Biochemist: The target is a response regulator from Flavobacteriaceae, possibly just one domain of it. Its sequence is: MMKKPLQYIIIDDDQTNNLICSHVIKKFNSNAQVLLFQDPEEALESFLNKNEEKLIGKKQTVVFLDLNMPSISGWEFLEALEKNKPEILSHVEIYILSSSIEDFSEQLKRYPYLAGFLSKPLTKHNLQEIALTKGNSFRGFN

The starting design is a 74-residue minibinder: QSSSSSSSSSSSEIERKRERVSRQIRSYLILKREFEEEEEEGGENGDDKEETLALLEFLAEALIRKIEELARLQ

Co-folded model of the target and the binder:
């Protein structure tokens, strides 16, 4: 069974990746909201705001998070959420979307709430796998 | 006299820009290949096809400009 998330949030300073993600996601689910953050500090402020209900609400939300960003890294973004608003981590599915093929096994132990690691560019196959996973388990990285 | 764009970029900054453009080219080629495979399989046509082609053309042109810019920094 396939459950398509209703909202996708992309946090990446690379405009090329943001355009690709937006296109691929809209093609996969034309009813989904796609939110693009080129500035990870702006994204962080939106997540930590008392009004995060406007951002997350009751939508099934998937986040694609880049690691190498100039102002704050993807790891620093995750640590800021853990420190300041850990409850939000149980309301969103966060995938790292990385340009490199690295072994993330140590990071999986440190950040067990991460839903997974994907290689750029985001593909239809990635979205199909995510939709199947949500059909079996809404939360949980295993 | 018209001023040229800043050329105060360091050697490591130029390499970082080159690596970023290289990754963007790879992403473009993967997207293009997936589109071509969908065309060979006789996928649904229409607005989605035209939007994908427009995106591919936009990305290609933007990447060419970035490559030309990097060549001027060398």
């Amino acid at each position: 069974m396939m459950k398509k998330p209703l909202q996708y949030i992309i946090i990446d300073d690379d405009q090329t990746n943001n355009l690709i993600c937006s296109h691929v996601i809209k093609k996969f689910n034309s009813n989904a909201q796609v939110l693009l953050f080129q500035d990870p500090e702006e994204a962080l402020e939106s997540f930590l705001n008392k009004n995060e209900e406007k951002l997350i609400g009751k939508k099934q939300t998937v986040v694609f998070l880049d690691l190498n960003m100039p102002s704050i890294s993807g790891w620093e973004f995750l640590e800021a959420l853990e420190k300041n608003k850990p409850e939000i981590l149980s309301h969103v599915e966060i995938y790292i979307l990385s340009s490199s093929i690295e072994d993330f096994s140590e990071q999986l132990k440190r950040y067990p709430y991460l839903a997974g690691f994907l290689s750029k560019p985001l593909t239809k196959h990635n979205l199909q796998e995510i939709a199947l996973t949500k059909g079996n388990s809404f939360r949980g990285f295993n | 006299q018209s001023s040229s764009s800043s050329s105060s970029s360091s050697s490591s900054e130029i390499e970082r820009k080159r690596e970023r453009v290289s990754r963007q080219i790879r992403s473009y080629l993967i997207l293009k290949r997936e589109f071509e495979e969908e065309e060979e399989e006789g996928g649904e046509n229409g607005d989605d096809k035209e939007e994908t082609l427009a995106l591919l053309e936009f990305l290609a042109e933007a990447l060419i400009r970035k490559i030309e810019e990097l060549a001027r920094l060398q």

How does it sit?

Structural biologist: Every structure and binding effect here, however believable, is computed rather than measured. Two binder helices cover a target helix and neighbouring loops. On helix 1, R20 forms salt bridges with target D13 and D14, while Q24 hydrogen-bonds to target D14 and rests against T16. Binder R23 meets target S99, binder S27 and I30 meet P121, E34 meets T123, and E38 pairs with target K27. On helix 2, T52 and L55 contact target H23, F58 lies on target L19, and L59 on target I20.

Biochemist: Binder E51, on helix 2, only grazes target H23. What does E51→A do?

Structural biologist: That mutant is superior by the score and becomes the incumbent. Alanine grazes H23 too, so the contacts don't explain the gain. Its strong preference for helices may help.

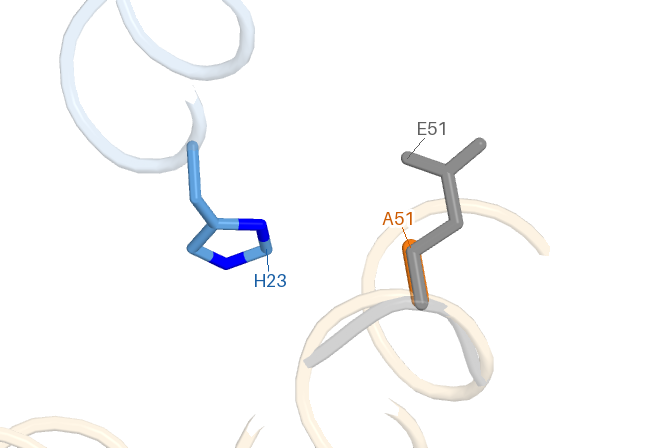
E51→A beside target H23, with the old side chain gray, the new one orange and target residues blue. Each close-up shows one of several predicted models, with close polar atoms joined by dashes; the description keeps to bonds found in a majority of the models.

Biochemist: S22, on helix 1, has no steady contact with the target. What about S22→R?

Structural biologist: The score is essentially unchanged, so S22 stays. Arginine finds no lasting partner either, which probably explains the indifference, although binder K66 gains a hydrogen bond to target T16.

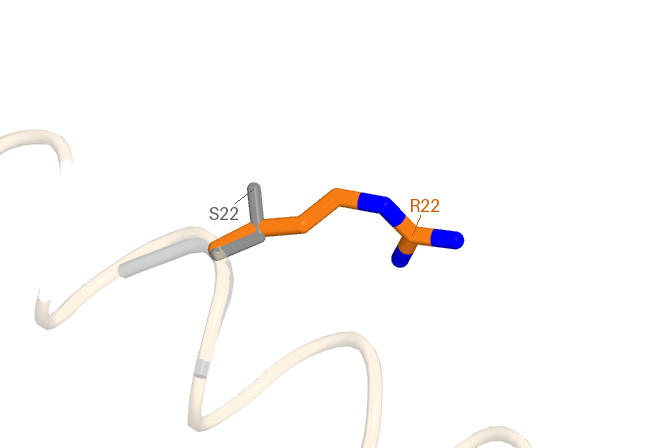
S22→R, with no target residue near enough to draw.

Biochemist: D48, on helix 2, lies against target K27. And D48→T?

Structural biologist: It is inferior by the score and is dropped. Threonine still touches K27, so the contacts offer no explanation. A side chain branched so close to the backbone may suit the helix poorly.

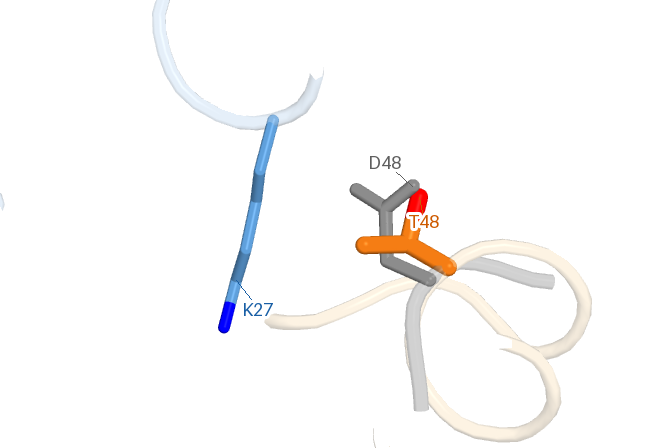
D48→T with target K27.

Biochemist: Take R20→H + E34→Y + L59→Q. The old residues pair with target D13 and D14, touch T123, and cover target I20, respectively.

Structural biologist: By the score this mutant is far inferior, and no reliable binding pose emerges. Histidine is shorter than arginine and mostly uncharged, tyrosine adds bulk, and glutamine makes a hydrophobic position polar. Any of them could be responsible.

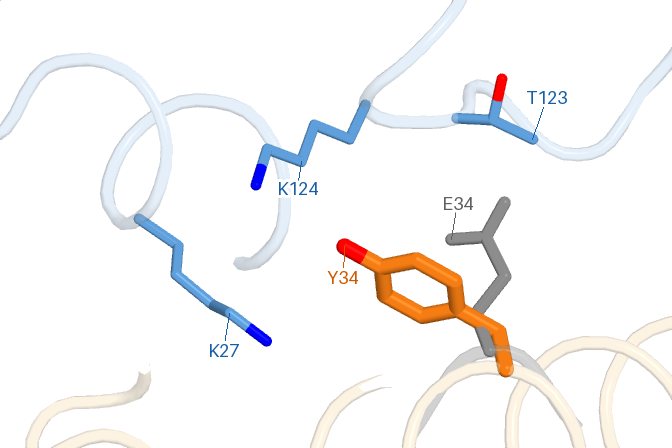
E34→Y, laid onto the earlier design's pose, with target K27, T123 and K124.

Biochemist: How about Q24→N + S27→Y + D48→Y? In the binder, Q24 contacts target D14 and T16, S27 sits on P121, and D48 on target K27.

Structural biologist: The combination is far inferior by the score, and its placement on the target is uncertain. Asparagine might fall short of D14, or either tyrosine might crowd the interface, but this mutant cannot separate those possibilities.

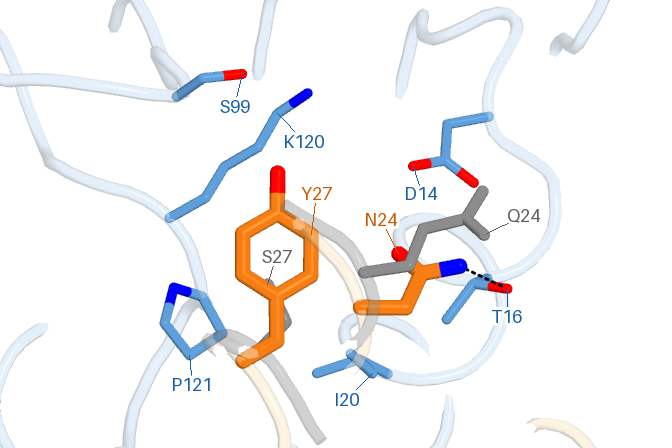
S27→Y + Q24→N with target D14, T16, I20, S99, K120 and P121.

Biochemist: Binder S27 rests on target P121. What happens with S27→D alone?

Structural biologist: The score rates it far inferior. Aspartate touches target K120 as well as P121, but forms no salt bridge with the lysine. I infer that a charge pressed against the proline ring loses its surrounding water without compensation.

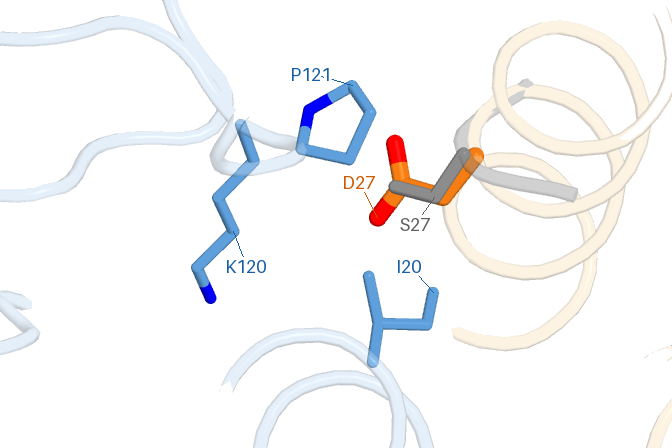
S27→D with target I20, K120 and P121.

Biochemist: On helix 2, L59 covers target I20. What does L59→H give?

Structural biologist: A mutant far inferior by the score, with no dependable pose. A polar ring is probably a poor partner for isoleucine's hydrocarbon side chain. That would also fit the earlier combination containing L59→Q.

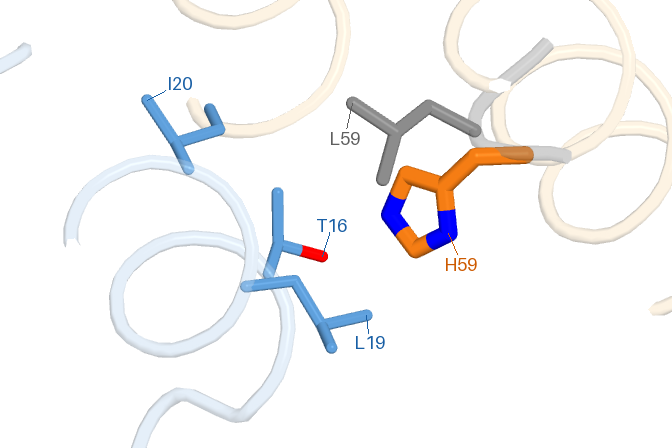
L59→H, laid onto the earlier design's pose, with target T16, L19 and I20.

Biochemist: Back at the binder serine on target P121, what about S27→V?

Structural biologist: It is about level by the score, so the incumbent keeps serine. Valine touches target K120 and P121, and the binder shifts. Its Y28 gains a hydrogen bond to target D14 and contact with T16. Meanwhile binder Q24 leaves T16, T52 loses its hydrogen bond to target H23, and E44 its salt bridge with target K27. The changes seem to cancel, suggesting that a small neutral residue is tolerated here.

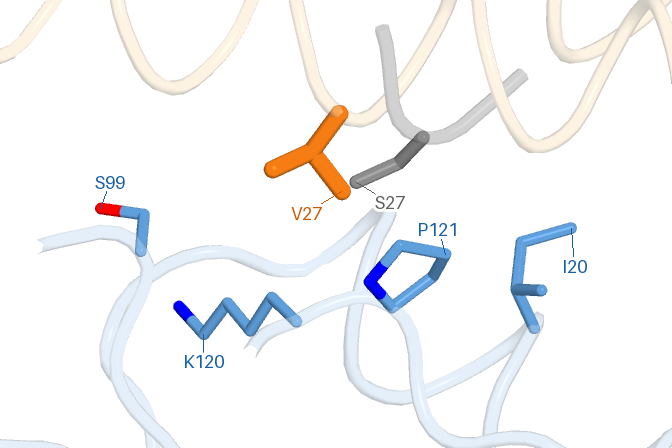
S27→V with target I20, S99, K120 and P121.

Biochemist: L31, on helix 1, just brushes target I20 and V24. How does L31→F fare?

Structural biologist: It comes out superior by the score, and the new incumbent carries F31 with A51. The ring settles against target I20, H23 and V24. Binder L55 also gains contact with target L19, and L59 with T16. Phenylalanine appears to fill a largely hydrophobic space that leucine hardly reaches.

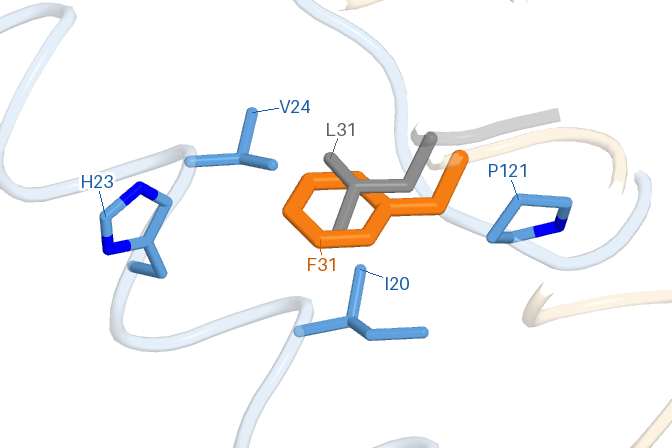
L31→F with target I20, H23, V24 and P121.

Biochemist: Binder L55 now lies across target L19 and H23. What about L55→M?

Structural biologist: By the score, that replacement is far inferior. Methionine touches the same residues, so the contacts don't account for the drop. Perhaps leucine's branched shape fits more snugly than a flexible, unbranched chain.

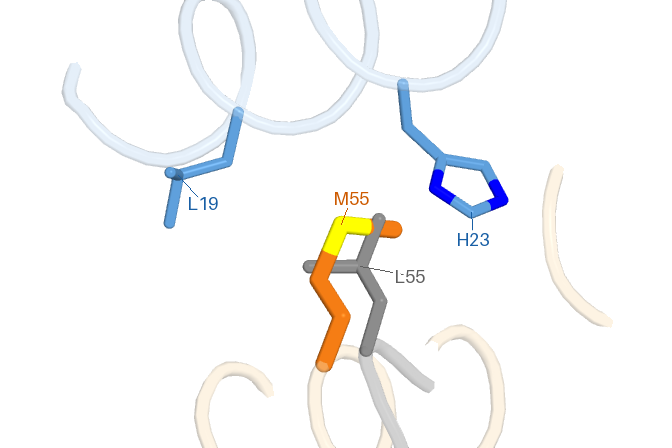
L55→M with target L19 and H23.

Biochemist: Consider R23→N + E44→L + D48→Q. Binder R23 hydrogen-bonds to target S99 and rests on it, E44 reaches from a loop to pair with target K27, and D48 has no steady contact in this incumbent.

Structural biologist: Together they are superior by the score, and all three carry forward. N23 stays against S99 without the hydrogen bond, L44 only skims target K27, and Q48 lies against that lysine. Glutamine's extra reach may help, but no replacement can take the credit alone. The lost hydrogen bond and salt bridge appear dispensable in this setting.

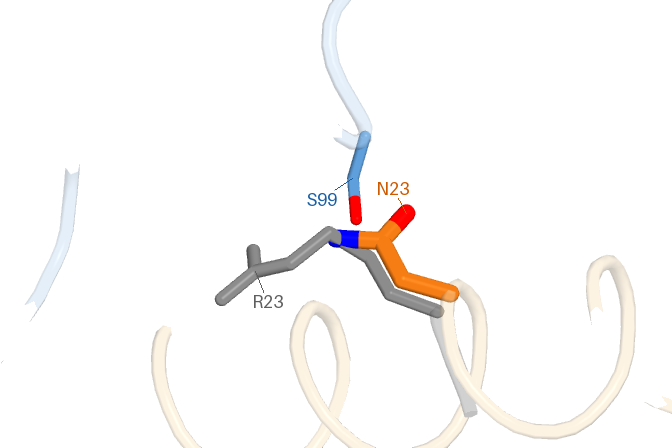
R23→N with target S99.

Biochemist: Binder F31 contacts target I20, H23 and V24. What comes of F31→Q?

Structural biologist: The mutant is far inferior by the score. Glutamine hardly touches those residues. Binder Q24 also loses target D14, and E34 loses T123, while binder E19 gains a hydrogen bond to S99 and R26 meets P121. A slender polar side chain probably leaves the hydrophobic patch uncovered, unsettling nearby contacts.

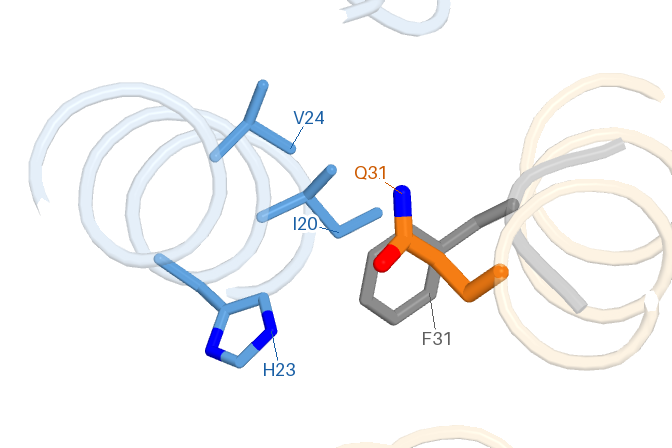
F31→Q with target I20, H23 and V24.

Biochemist: E34, on helix 1, leans on target T123. And E34→N?

Structural biologist: The score hardly distinguishes it from the incumbent, which keeps E34. The shorter asparagine barely reaches T123, so that contact and the negative charge probably contribute little.

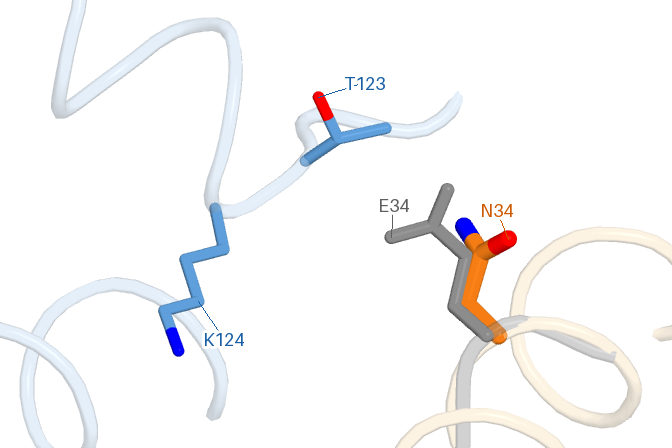
E34→N with target T123 and K124.

Biochemist: What about F31→I, at the ring that spans target I20, H23 and V24?

Structural biologist: Far inferior, by the score. Isoleucine keeps only H23, and the binder moves. Binder S27 now meets target I20, F58 meets Q15, and K66 pairs with D14. However, binder R20 loses its salt bridge with target D13, N23 leaves S99, and Q24 no longer rests on D14. Hydrophobicity alone seems insufficient: with leucine and glutamine also falling short, the ring's size and flat shape probably matter.

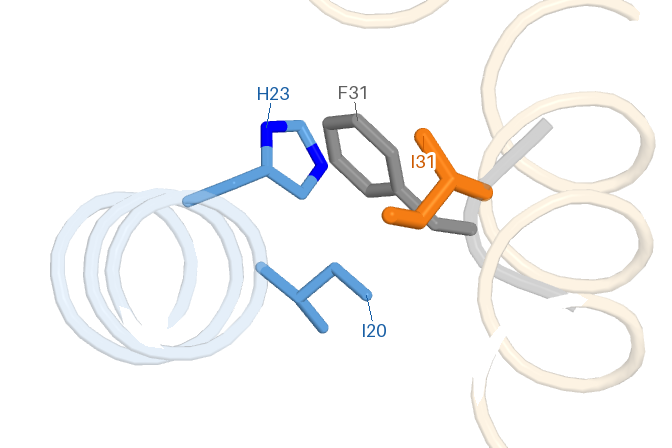
F31→I, with the old binder laid onto the new pose, beside target I20 and H23.

Biochemist: Returning to binder L55, against target L19 and H23, what does L55→H do?

Structural biologist: The score puts it far inferior to the incumbent, and the prediction settles on no convincing pose. Histidine changes both shape and polarity. Taken with methionine, that suggests a close fit to leucine itself.

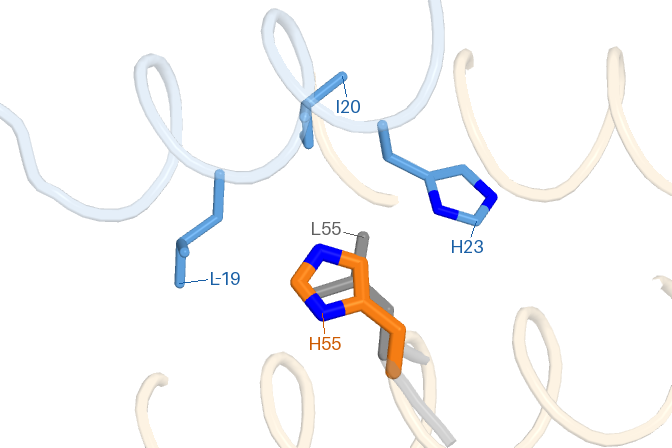
L55→H, laid onto the earlier design's pose, with target L19, I20 and H23.

Biochemist: T52, on helix 2, hydrogen-bonds to target H23. How is T52→W?

Structural biologist: It proves far inferior by the score. Tryptophan loses that bond and only grazes target K27. In the shifted pose, binder F31 leaves target H23 and Q24 leaves D14, despite new contacts from binder E19 to S99, F58 to T16, and K66 to D14. The large ring probably cannot fit where threonine does.

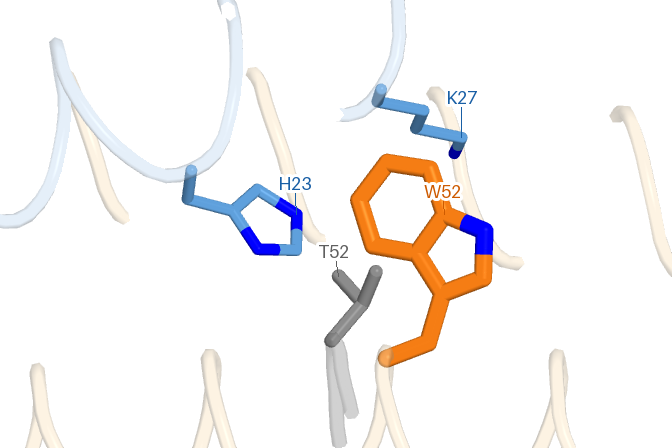
T52→W with target H23 and K27.

Biochemist: And I30→F + E38→K + Q48→N? Binder I30 sits on target P121, E38 forms a salt bridge with target K27, and Q48 lies against the same lysine.

Structural biologist: That set is far inferior by the score and is discarded. F30 touches target P121 and T123, and binder L59 gains target L19. But K38 gives up the salt bridge and puts a positive charge near target K124, while N48 has no steady contact. Repulsion is a plausible cause, though the replacements are not separated.

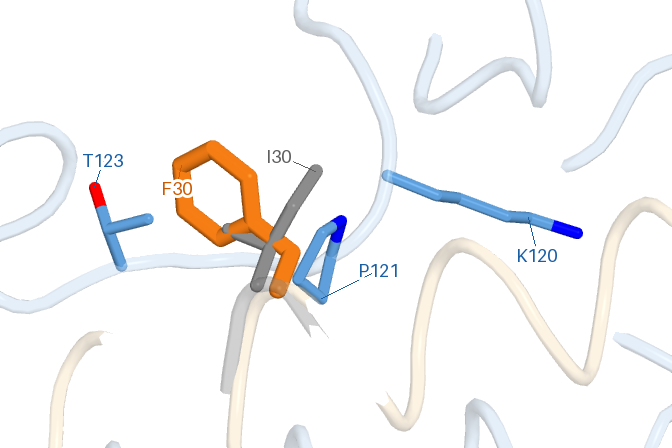
I30→F with target K120, P121 and T123.

Biochemist: Which design is best overall?

Structural biologist: The one carrying R23→N + L31→F + E44→L + D48→Q + E51→A. It is far superior to the start by the score, and its interface is predicted with confidence. Its sequence is: QSSSSSSSSSSSEIERKRERVSNQIRSYLIFKREFEEEEEEGGLNGDQKEATLALLEFLAEALIRKIEELARLQ

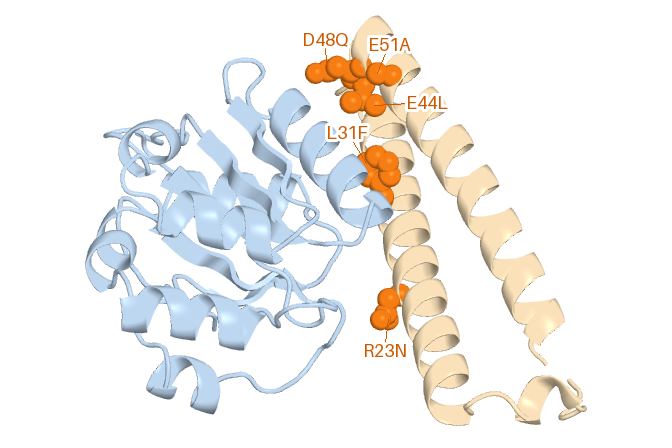
The whole final complex, with the target pale blue, the binder pale orange and side chains that differ from the start as orange spheres.

Biochemist: So what does this target want from a binder?

Structural biologist: The predictions favor well-fitted hydrophobic side chains along the target helix. That means phenylalanine at binder position 31, over target I20, H23 and V24, leucine at 55, on target L19 and H23, and leucine at 59, on target T16 and I20. Binder F58 and I30 add contact with target L19 and P121, though neither is changed alone.

Around that core, the modelled interface favors a small hydrogen-bonding residue at binder position 52, facing target H23, and a small neutral one at 27, facing P121. Binder R20 pairs with target D13, Q24 hydrogen-bonds to D14, and E38 pairs with target K27. These look worth keeping, but the evidence comes only from combined replacements, as it does for binder N23, L44 and Q48. Alanine is favored over glutamate at 51, and positions 22 and 34 tolerate the replacements tried alone.

The predictions argue against polar residues in the hydrophobic core, and even against isoleucine at binder position 31 or methionine at 55. They also disfavor aspartate at 27, threonine at 48, a bulky ring at 52 and, more tentatively, positive charge near target K124.